Biochemist: How does this antibody Fv sit on its target, a head decoration protein from Pseudomonadota?

Target: MPFIEQKPRTADFLLSEANGSRSRETGEMAPTATAIYAGQILALNADGRYVPFAGKGDEPDSPVKAVGVLYANVPASDEPQAVVVIRRDAEVAGELLFGLDADATTDLQEVGVIVRI

Starting design: VH: QVELVQSGAEVKKPGESLKISCKGSGYTFTKYNIGWVRQAPGKGLEWMGIILLFFDKTRYSPSFQGQVTISADKSISTAYLQWSSLKASDTAMYYCARFKKGGRGSYLDYWGQGTLVTVSS VL: DIALTQPASVSGSPGQSITISCTGTSSNVGRKVFMSWYQQHPGKAPKLMIYEDSNRASGVSNRFSGSKSGNTASLTISGLQAEDEADYYCSSSPGSSTPAVFGGGTKLTVL

Predicted complex (target, then binder):
Amino acid sequence: MPFIEQKPRTADFLLSEANGSRSRETGEMAPTATAIYAGQILALNADGRYVPFAGKGDEPDSPVKAVGVLYANVPASDEPQAVVVIRRDAEVAGELLFGLDADATTDLQEVGVIVRI
Amino acid sequence: QVELVQSGAEVKKPGESLKISCKGSGYTFTKYNIGWVRQAPGKGLEWMGIILLFFDKTRYSPSFQGQVTISADKSISTAYLQWSSLKASDTAMYYCARFKKGGRGSYLDYWGQGTLVTVSS
Amino acid sequence: DIALTQPASVSGSPGQSITISCTGTSSNVGRKVFMSWYQQHPGKAPKLMIYEDSNRASGVSNRFSGSKSGNTASLTISGLQAEDEADYYCSSSPGSSTPAVFGGGTKLTVL
Repeated sequence: MPFIEQKPRTADFLLSEANGSRSRETGEMAPTATAIYAGQILALNADGRYVPFAGKGDEPDSPVKAVGVLYANVPASDEPQAVVVIRRDAEVAGELLFGLDADATTDLQEVGVIVRI
Repeated sequence: QVELVQSGAEVKKPGESLKISCKGSGYTFTKYNIGWVRQAPGKGLEWMGIILLFFDKTRYSPSFQGQVTISADKSISTAYLQWSSLKASDTAMYYCARFKKGGRGSYLDYWGQGTLVTVSS
Repeated sequence: DIALTQPASVSGSPGQSITISCTGTSSNVGRKVFMSWYQQHPGKAPKLMIYEDSNRASGVSNRFSGSKSGNTASLTISGLQAEDEADYYCSSSPGSSTPAVFGGGTKLTVL
């Protein structure tokens, strides 16, 4: 092989968080056809499960919000999976996030997840 | 209607300075990143760099670091690409393009029409 | 840094399927690399066709599909039409806030 690709590592995007595990929250990832990696910006679907944040497009009043950042890699699965999400009171390295845009940055700041560039 | 309109073609001599523009309309300019792409005559696309408008930051591809300046004026929704001293090898088409939101990579979904820069003695 | 290698040209007949390859010759150790594809007709700006390896951009025909296996991305065009004759560029970036790189481009000729 002329090169090696490595997956993102657990919490490699995380610059700081609140004491103990107060920034972290458990929840469920919706079924996914592909792996989802640490640093993925997440939204909630109608069932209250996490999905990748896909942006708000050109709809400035979109109800979809970025609510947190995936802590560790999640494999593909046709079933919901238990996950840990950074939901509050943290600083994150913007270069290591997946799905970062201005809307995600604003939404995350509302819950105390600060994006550093 | 999202639109990126670039300044007109330029004919310059080596050593001259140049600043070309890219004006965005039909969207909130400061919420999107802008990329600059070069294409020499008959050649492929080269990514030059980006401006992260929300963060007021620029990032350059390694081969363009120190060769050009990318900037913006948010008050008029305009990004710029600038040379302090043009070379004949700067002859190319220059595109600005807007980043797709929510993507997990750097994807350019709306493009300006291009600005042809010709540098000859 | 990632270098992306594409064939200089490919050809096919109307109605056939063709595949354009894009092979990485180095990698960004420690992070996932996502691939995209652009179409460019002569004298026109490029158009985003595929992003995140396999997602079609808005308004792109389902005749265009993308895939990736190992260090090789593929753009497949089924039901070739004359208007598909263009240059095609793959591109990759390690994230959404960084400059990307382009492959050298592939000229598609429809015979």

Structural biologist: Every structure and outcome here comes from prediction, with no binding measured. H: and L: mark the binder's heavy and light chains, each numbered sequentially; target residues have no prefix.

H:F54 and H:F55 lie against the helix carrying T105, while H:K31 and H:K101 form salt bridges with D103. H:R104, L:R31 and L:F34 gather around F98, and CDR-L1 also meets the target's N-terminal loop. This is our reference until a variant beats it.

Biochemist: Is binding lost with H:F55S and L:S97R?

Structural biologist: Yes, predicted binding declines sharply. In the reference, H:F55 rests against T105, V115 and I117, and L:S97 grazes L100. The variant cannot be placed reliably, so its contacts are unknown. Losing the aromatic ring or adding a bulky charge could each be responsible.

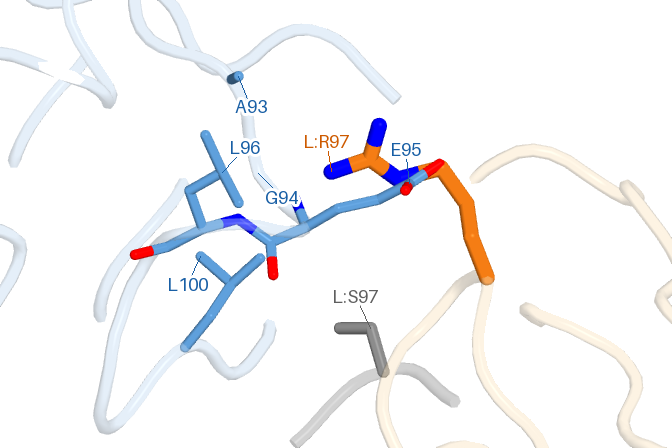
L:S97R laid onto the earlier pose near target G94, E95 and L100, with the old side chain gray, the new one orange and target residues blue. Dashes in these pictures mark polar contacts in a single prediction; a bond that most other predictions lack is treated as absent in the text.

Biochemist: How does the variant with L:K32Q and L:P94V compare in affinity?

Structural biologist: It is predicted to match the reference closely and is not kept. Glutamine trades lysine's salt bridge with E5 for a hydrogen bond, keeps Y37 and adds P8 and F98. L:R31 loses its F98 contact and its hydrogen bond to L96, perhaps offsetting that. Either residue at L:94 only skims F98.

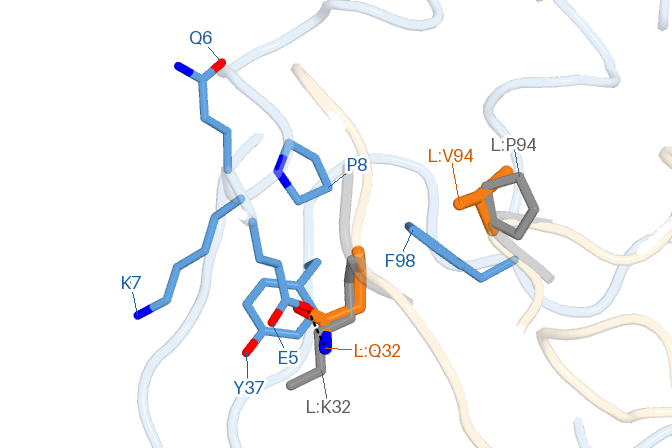
L:K32Q and L:P94V with target E5, P8, Y37 and F98.

Biochemist: With L:K32I and L:P94R, does it still hold on as well?

Structural biologist: Yes, and even better in the prediction, so both enter the reference. Isoleucine gives up the E5 salt bridge and lies against K7 and Y37, suggesting that nonpolar packing can serve here in place of charge. L:R94 hardly reaches F98, though its contribution cannot be separated.

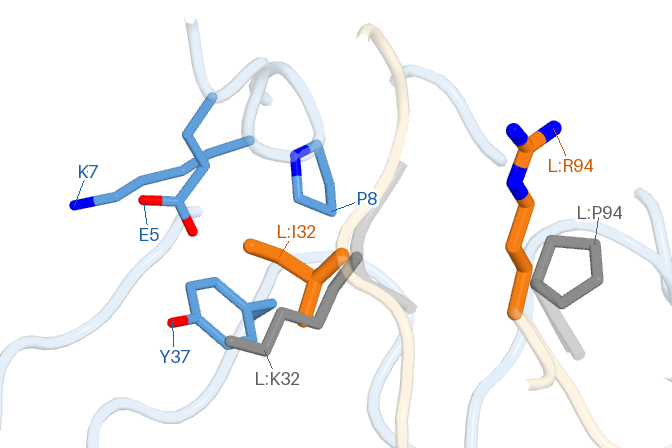
L:K32I and L:P94R with target E5, K7, P8 and Y37.

Biochemist: How do H:G102V and L:N28I affect the binder?

Structural biologist: The variant probably underperforms the reference by a wide margin. The CDR-H3 glycine brushes F53, A54, G55 and D101, whereas valine brushes only A54. L:28 goes from no stable contact to grazing I4 and Q6. These small changes explain little, although valine might restrict the loop's backbone.

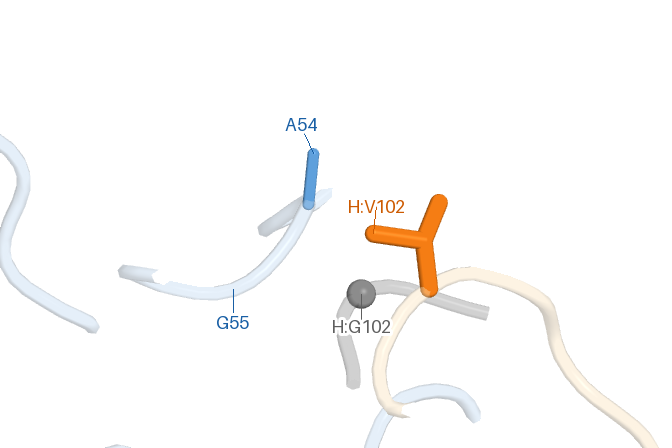
H:G102V beside target A54 and G55.

Biochemist: Do H:Y32H and H:G102W tend to improve or spoil binding?

Structural biologist: They seem to do neither in the model, so the reference stays. Histidine loses tyrosine's hydrogen bond to D58. The binder shifts, with tryptophan against L100, D101 and A102 and its backbone bonded to that of L100. Salt bridges from H:R59 to E95 and H:K101 to D103 disappear, while H:K101 gains one with D101. Gains and losses may cancel.

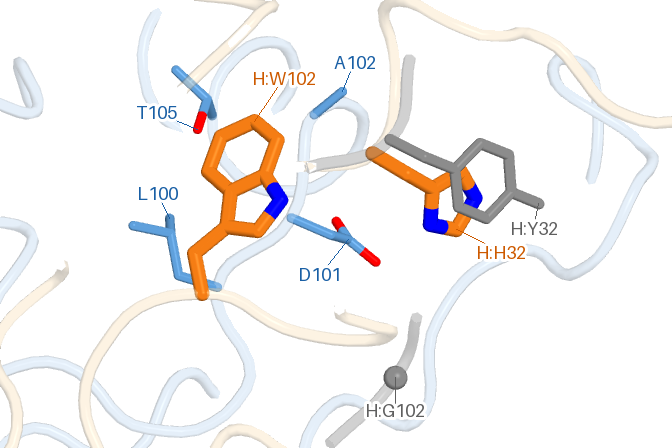
H:G102W and H:Y32H near target L100, D101 and A102, with the old binder laid onto the new pose.

Biochemist: Do H:Y27N and H:F55N compromise binding?

Structural biologist: Yes, severely, according to the prediction. H:F55 in CDR-H2 covers L100, T105, V115 and I117, but asparagine scarcely reaches I117. A small polar group probably suits this largely hydrophobic patch poorly. H:Y27N removes only a faint contact with D58, though it may also contribute.

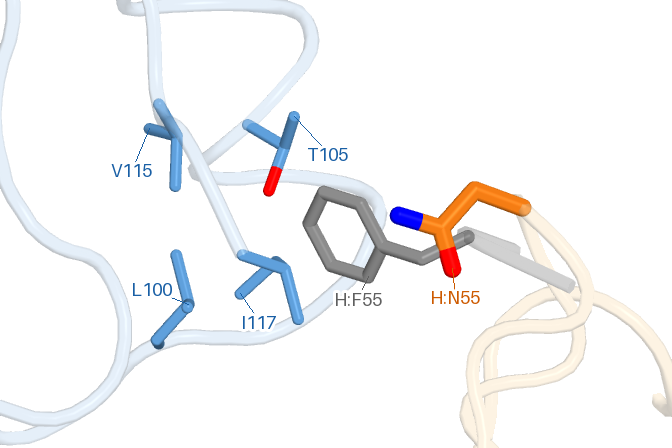
H:F55N with target L100, T105, V115 and I117.

Biochemist: Is binding lost with L:V29G and L:S96G?

Structural biologist: Yes, modelled binding declines. L:29 loses most of its contact with Q6. L:96 exchanges serine's hydrogen bond to the L100 backbone for a backbone bond with L97, and H:R104 leaves F98 for T34. Two glycines may also make the light-chain loops too flexible.

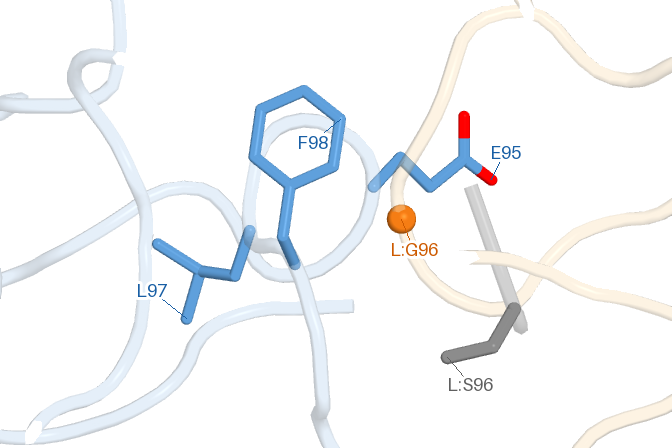
L:S96G near target E95, L97 and F98, with the old binder laid onto the new pose.

Biochemist: How does affinity compare with L:N28L and L:R31L?

Structural biologist: The predicted affinity falls short of the reference. L:R31 forms a salt bridge with D12, hydrogen-bonds to the L96 backbone and leans on L96 and F98. Leucine's side chain can make neither polar interaction and meets Q6 and K7 instead, while L:I32 loses Y37. Neither residue at L:28 holds a contact, so the missing arginine seems the likelier cause.

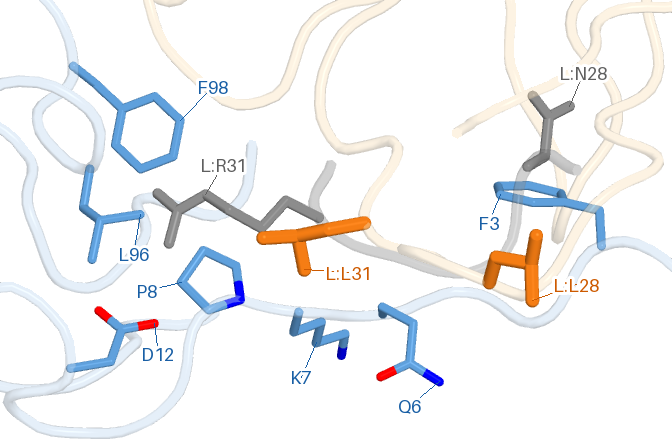
L:R31L and L:N28L with target Q6, K7, D12, L96 and F98.

Biochemist: Does the variant with H:R104F and L:N28T hold on as well as before?

Structural biologist: No, it is expected to hold on less well. The CDR-H3 arginine lies against F98, whereas phenylalanine settles against Q40. Arginine's flat, charged end can pair favorably with an aromatic ring, which may be what is lost. L:28 still has no lasting contact, but an indirect effect is possible.

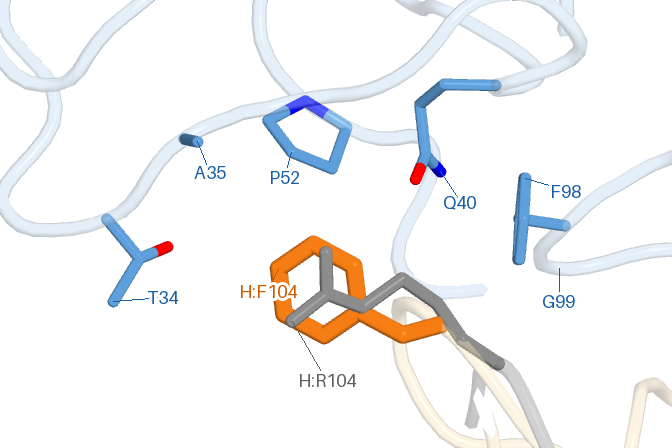
H:R104F near target Q40, P52 and F98.

Biochemist: What is the effect of H:K57I with H:R104W?

Structural biologist: This variant probably underperforms the reference. H:57 keeps its contact with I117, and tryptophan retains F98 while adding I36, Y37 and Q40. The contacts do not explain the decline. Both replacements remove a positive charge, which might matter at a site with several acidic residues.

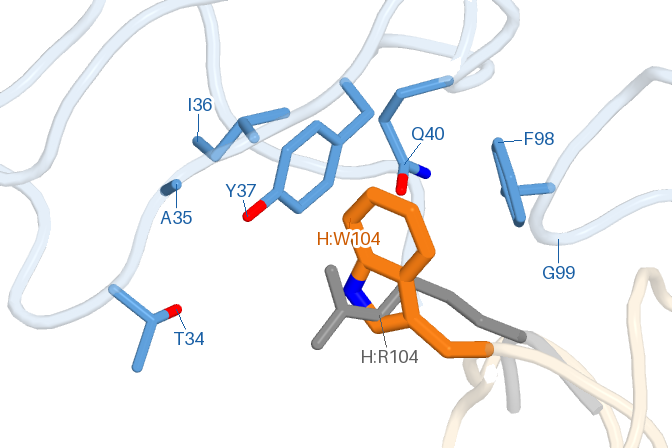
H:R104W among target I36, Y37, Q40 and F98.

Biochemist: Do H:G102N and L:R94G improve binding or spoil it?

Structural biologist: They tend to spoil it in the prediction. Asparagine presses against F53 and A54, which glycine only brushes, and L:94 stays at the fringe of F98. Closer contact brings no net benefit, so changes in either loop's shape or flexibility may be involved.

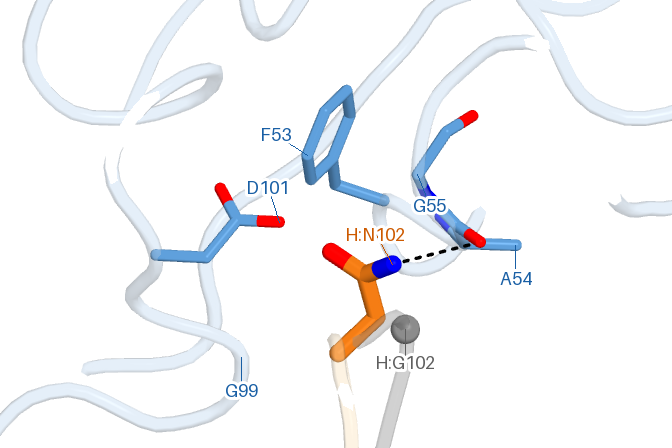
H:G102N with target F53, A54, G55 and D101.

Biochemist: Do H:F99G and L:S97I compromise binding?

Structural biologist: No, they are a predicted improvement, and both join the reference. In CDR-L3, serine barely reaches G94 and E95, while isoleucine fits against E95 and L100, plausibly burying more nonpolar surface. H:99 has no stable target contact either way, but glycine could let CDR-H3 adjust, and H:R104 gains a hydrogen bond to Q40. Either replacement could be helping.

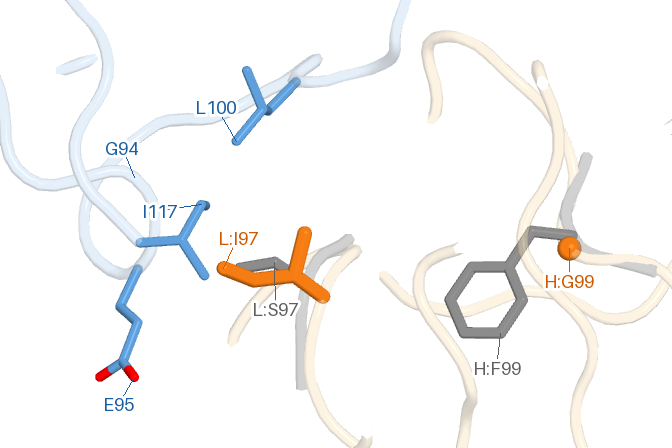
L:S97I and H:F99G with target G94, E95, L100 and I117.

Biochemist: Is binding lost with L:R94K and L:I97L?

Structural biologist: No, computed binding improves, and this becomes the reference. Leucine keeps E95 and L100 and adds G94, so its shape may fit better. Lysine, like arginine, only skims F98. CDR-L1 also gains hydrogen bonds through its backbone to M1, I4 and E5, while H:F55 loses V115, so the effect need not be local.

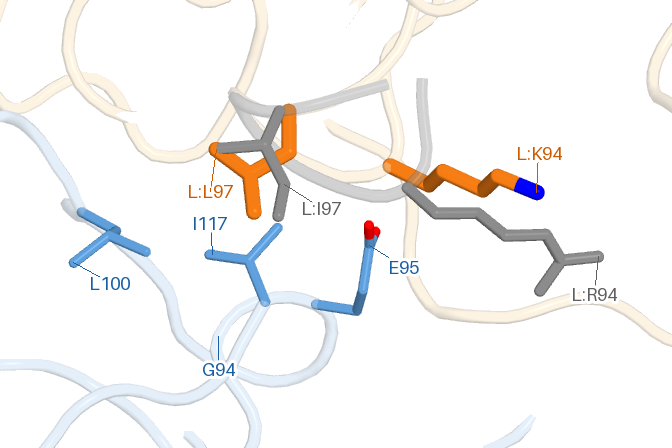
L:I97L and L:R94K with target G94, E95, L100 and I117.

Biochemist: How does the variant with H:Y27V and H:G102V compare in affinity?

Structural biologist: It is predicted to fall far short of the reference. H:27 loses its slight contact with D58. At H:102, a backbone hydrogen bond to D101 gives way to packing and a backbone bond with L100. The binder shifts, separating H:F55 from L100, H:R98 from D58 and H:K101 from its hydrogen bond with G57. Those losses may outweigh the new contacts.

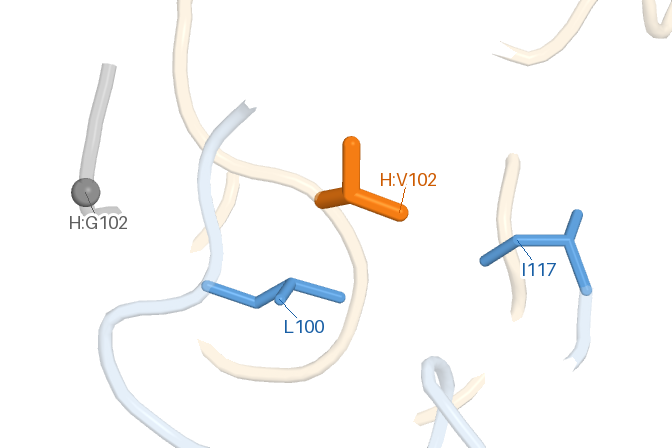
H:G102V near target L100 and I117, with the old binder laid onto the new pose.

Biochemist: Which design ranks highest overall?

Structural biologist: The one carrying H:F99G, L:K32I, L:P94K and L:S97L relative to the start. It is predicted to bind far better than the starting design, with a confidently modelled interface.

Final design: VH: QVELVQSGAEVKKPGESLKISCKGSGYTFTKYNIGWVRQAPGKGLEWMGIILLFFDKTRYSPSFQGQVTISADKSISTAYLQWSSLKASDTAMYYCARGKKGGRGSYLDYWGQGTLVTVSS VL: DIALTQPASVSGSPGQSITISCTGTSSNVGRIVFMSWYQQHPGKAPKLMIYEDSNRASGVSNRFSGSKSGNTASLTISGLQAEDEADYYCSSSKGSLTPAVFGGGTKLTVL

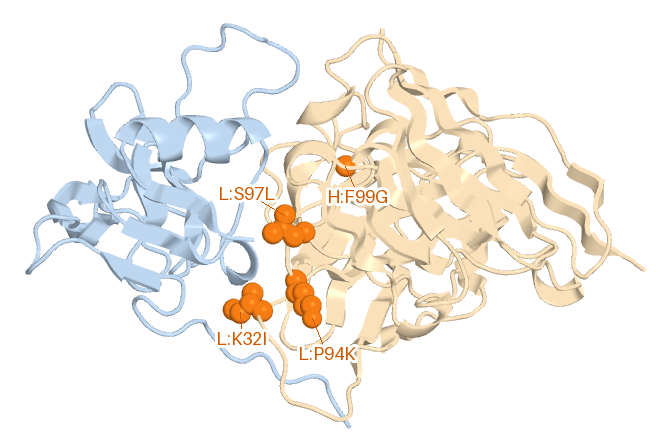
The whole final complex, with the target pale blue, the binder pale orange and side chains that differ from the start as orange spheres.

Biochemist: What does this target want from a binder?

Structural biologist: The replacements come in pairs, so individual preferences are inferences. The predictions favor hydrophobic side chains in three places: phenylalanine at H:55 against L100, T105 and I117, leucine at L:97 against G94, E95 and L100, and isoleucine at L:32 between the N-terminal loop and Y37. Around F98 they favor arginines at L:31 and H:104, which combine packing with hydrogen bonding.

The favored design also offers H:K31 and H:K101 to D103, H:R59 to E95 and H:R98 to D58, and lays the CDR-L1 backbone along the target's N-terminus. It keeps glycine at H:102, where variants with valine or asparagine fare worse. Size alone is unlikely to be the reason, since tryptophan is tolerated in a shifted pose.

The predictions argue against small polar residues at H:55, glycines at L:29 and L:96 together, and trading either arginine beside F98 for a hydrophobic residue, even one that touches more of the target.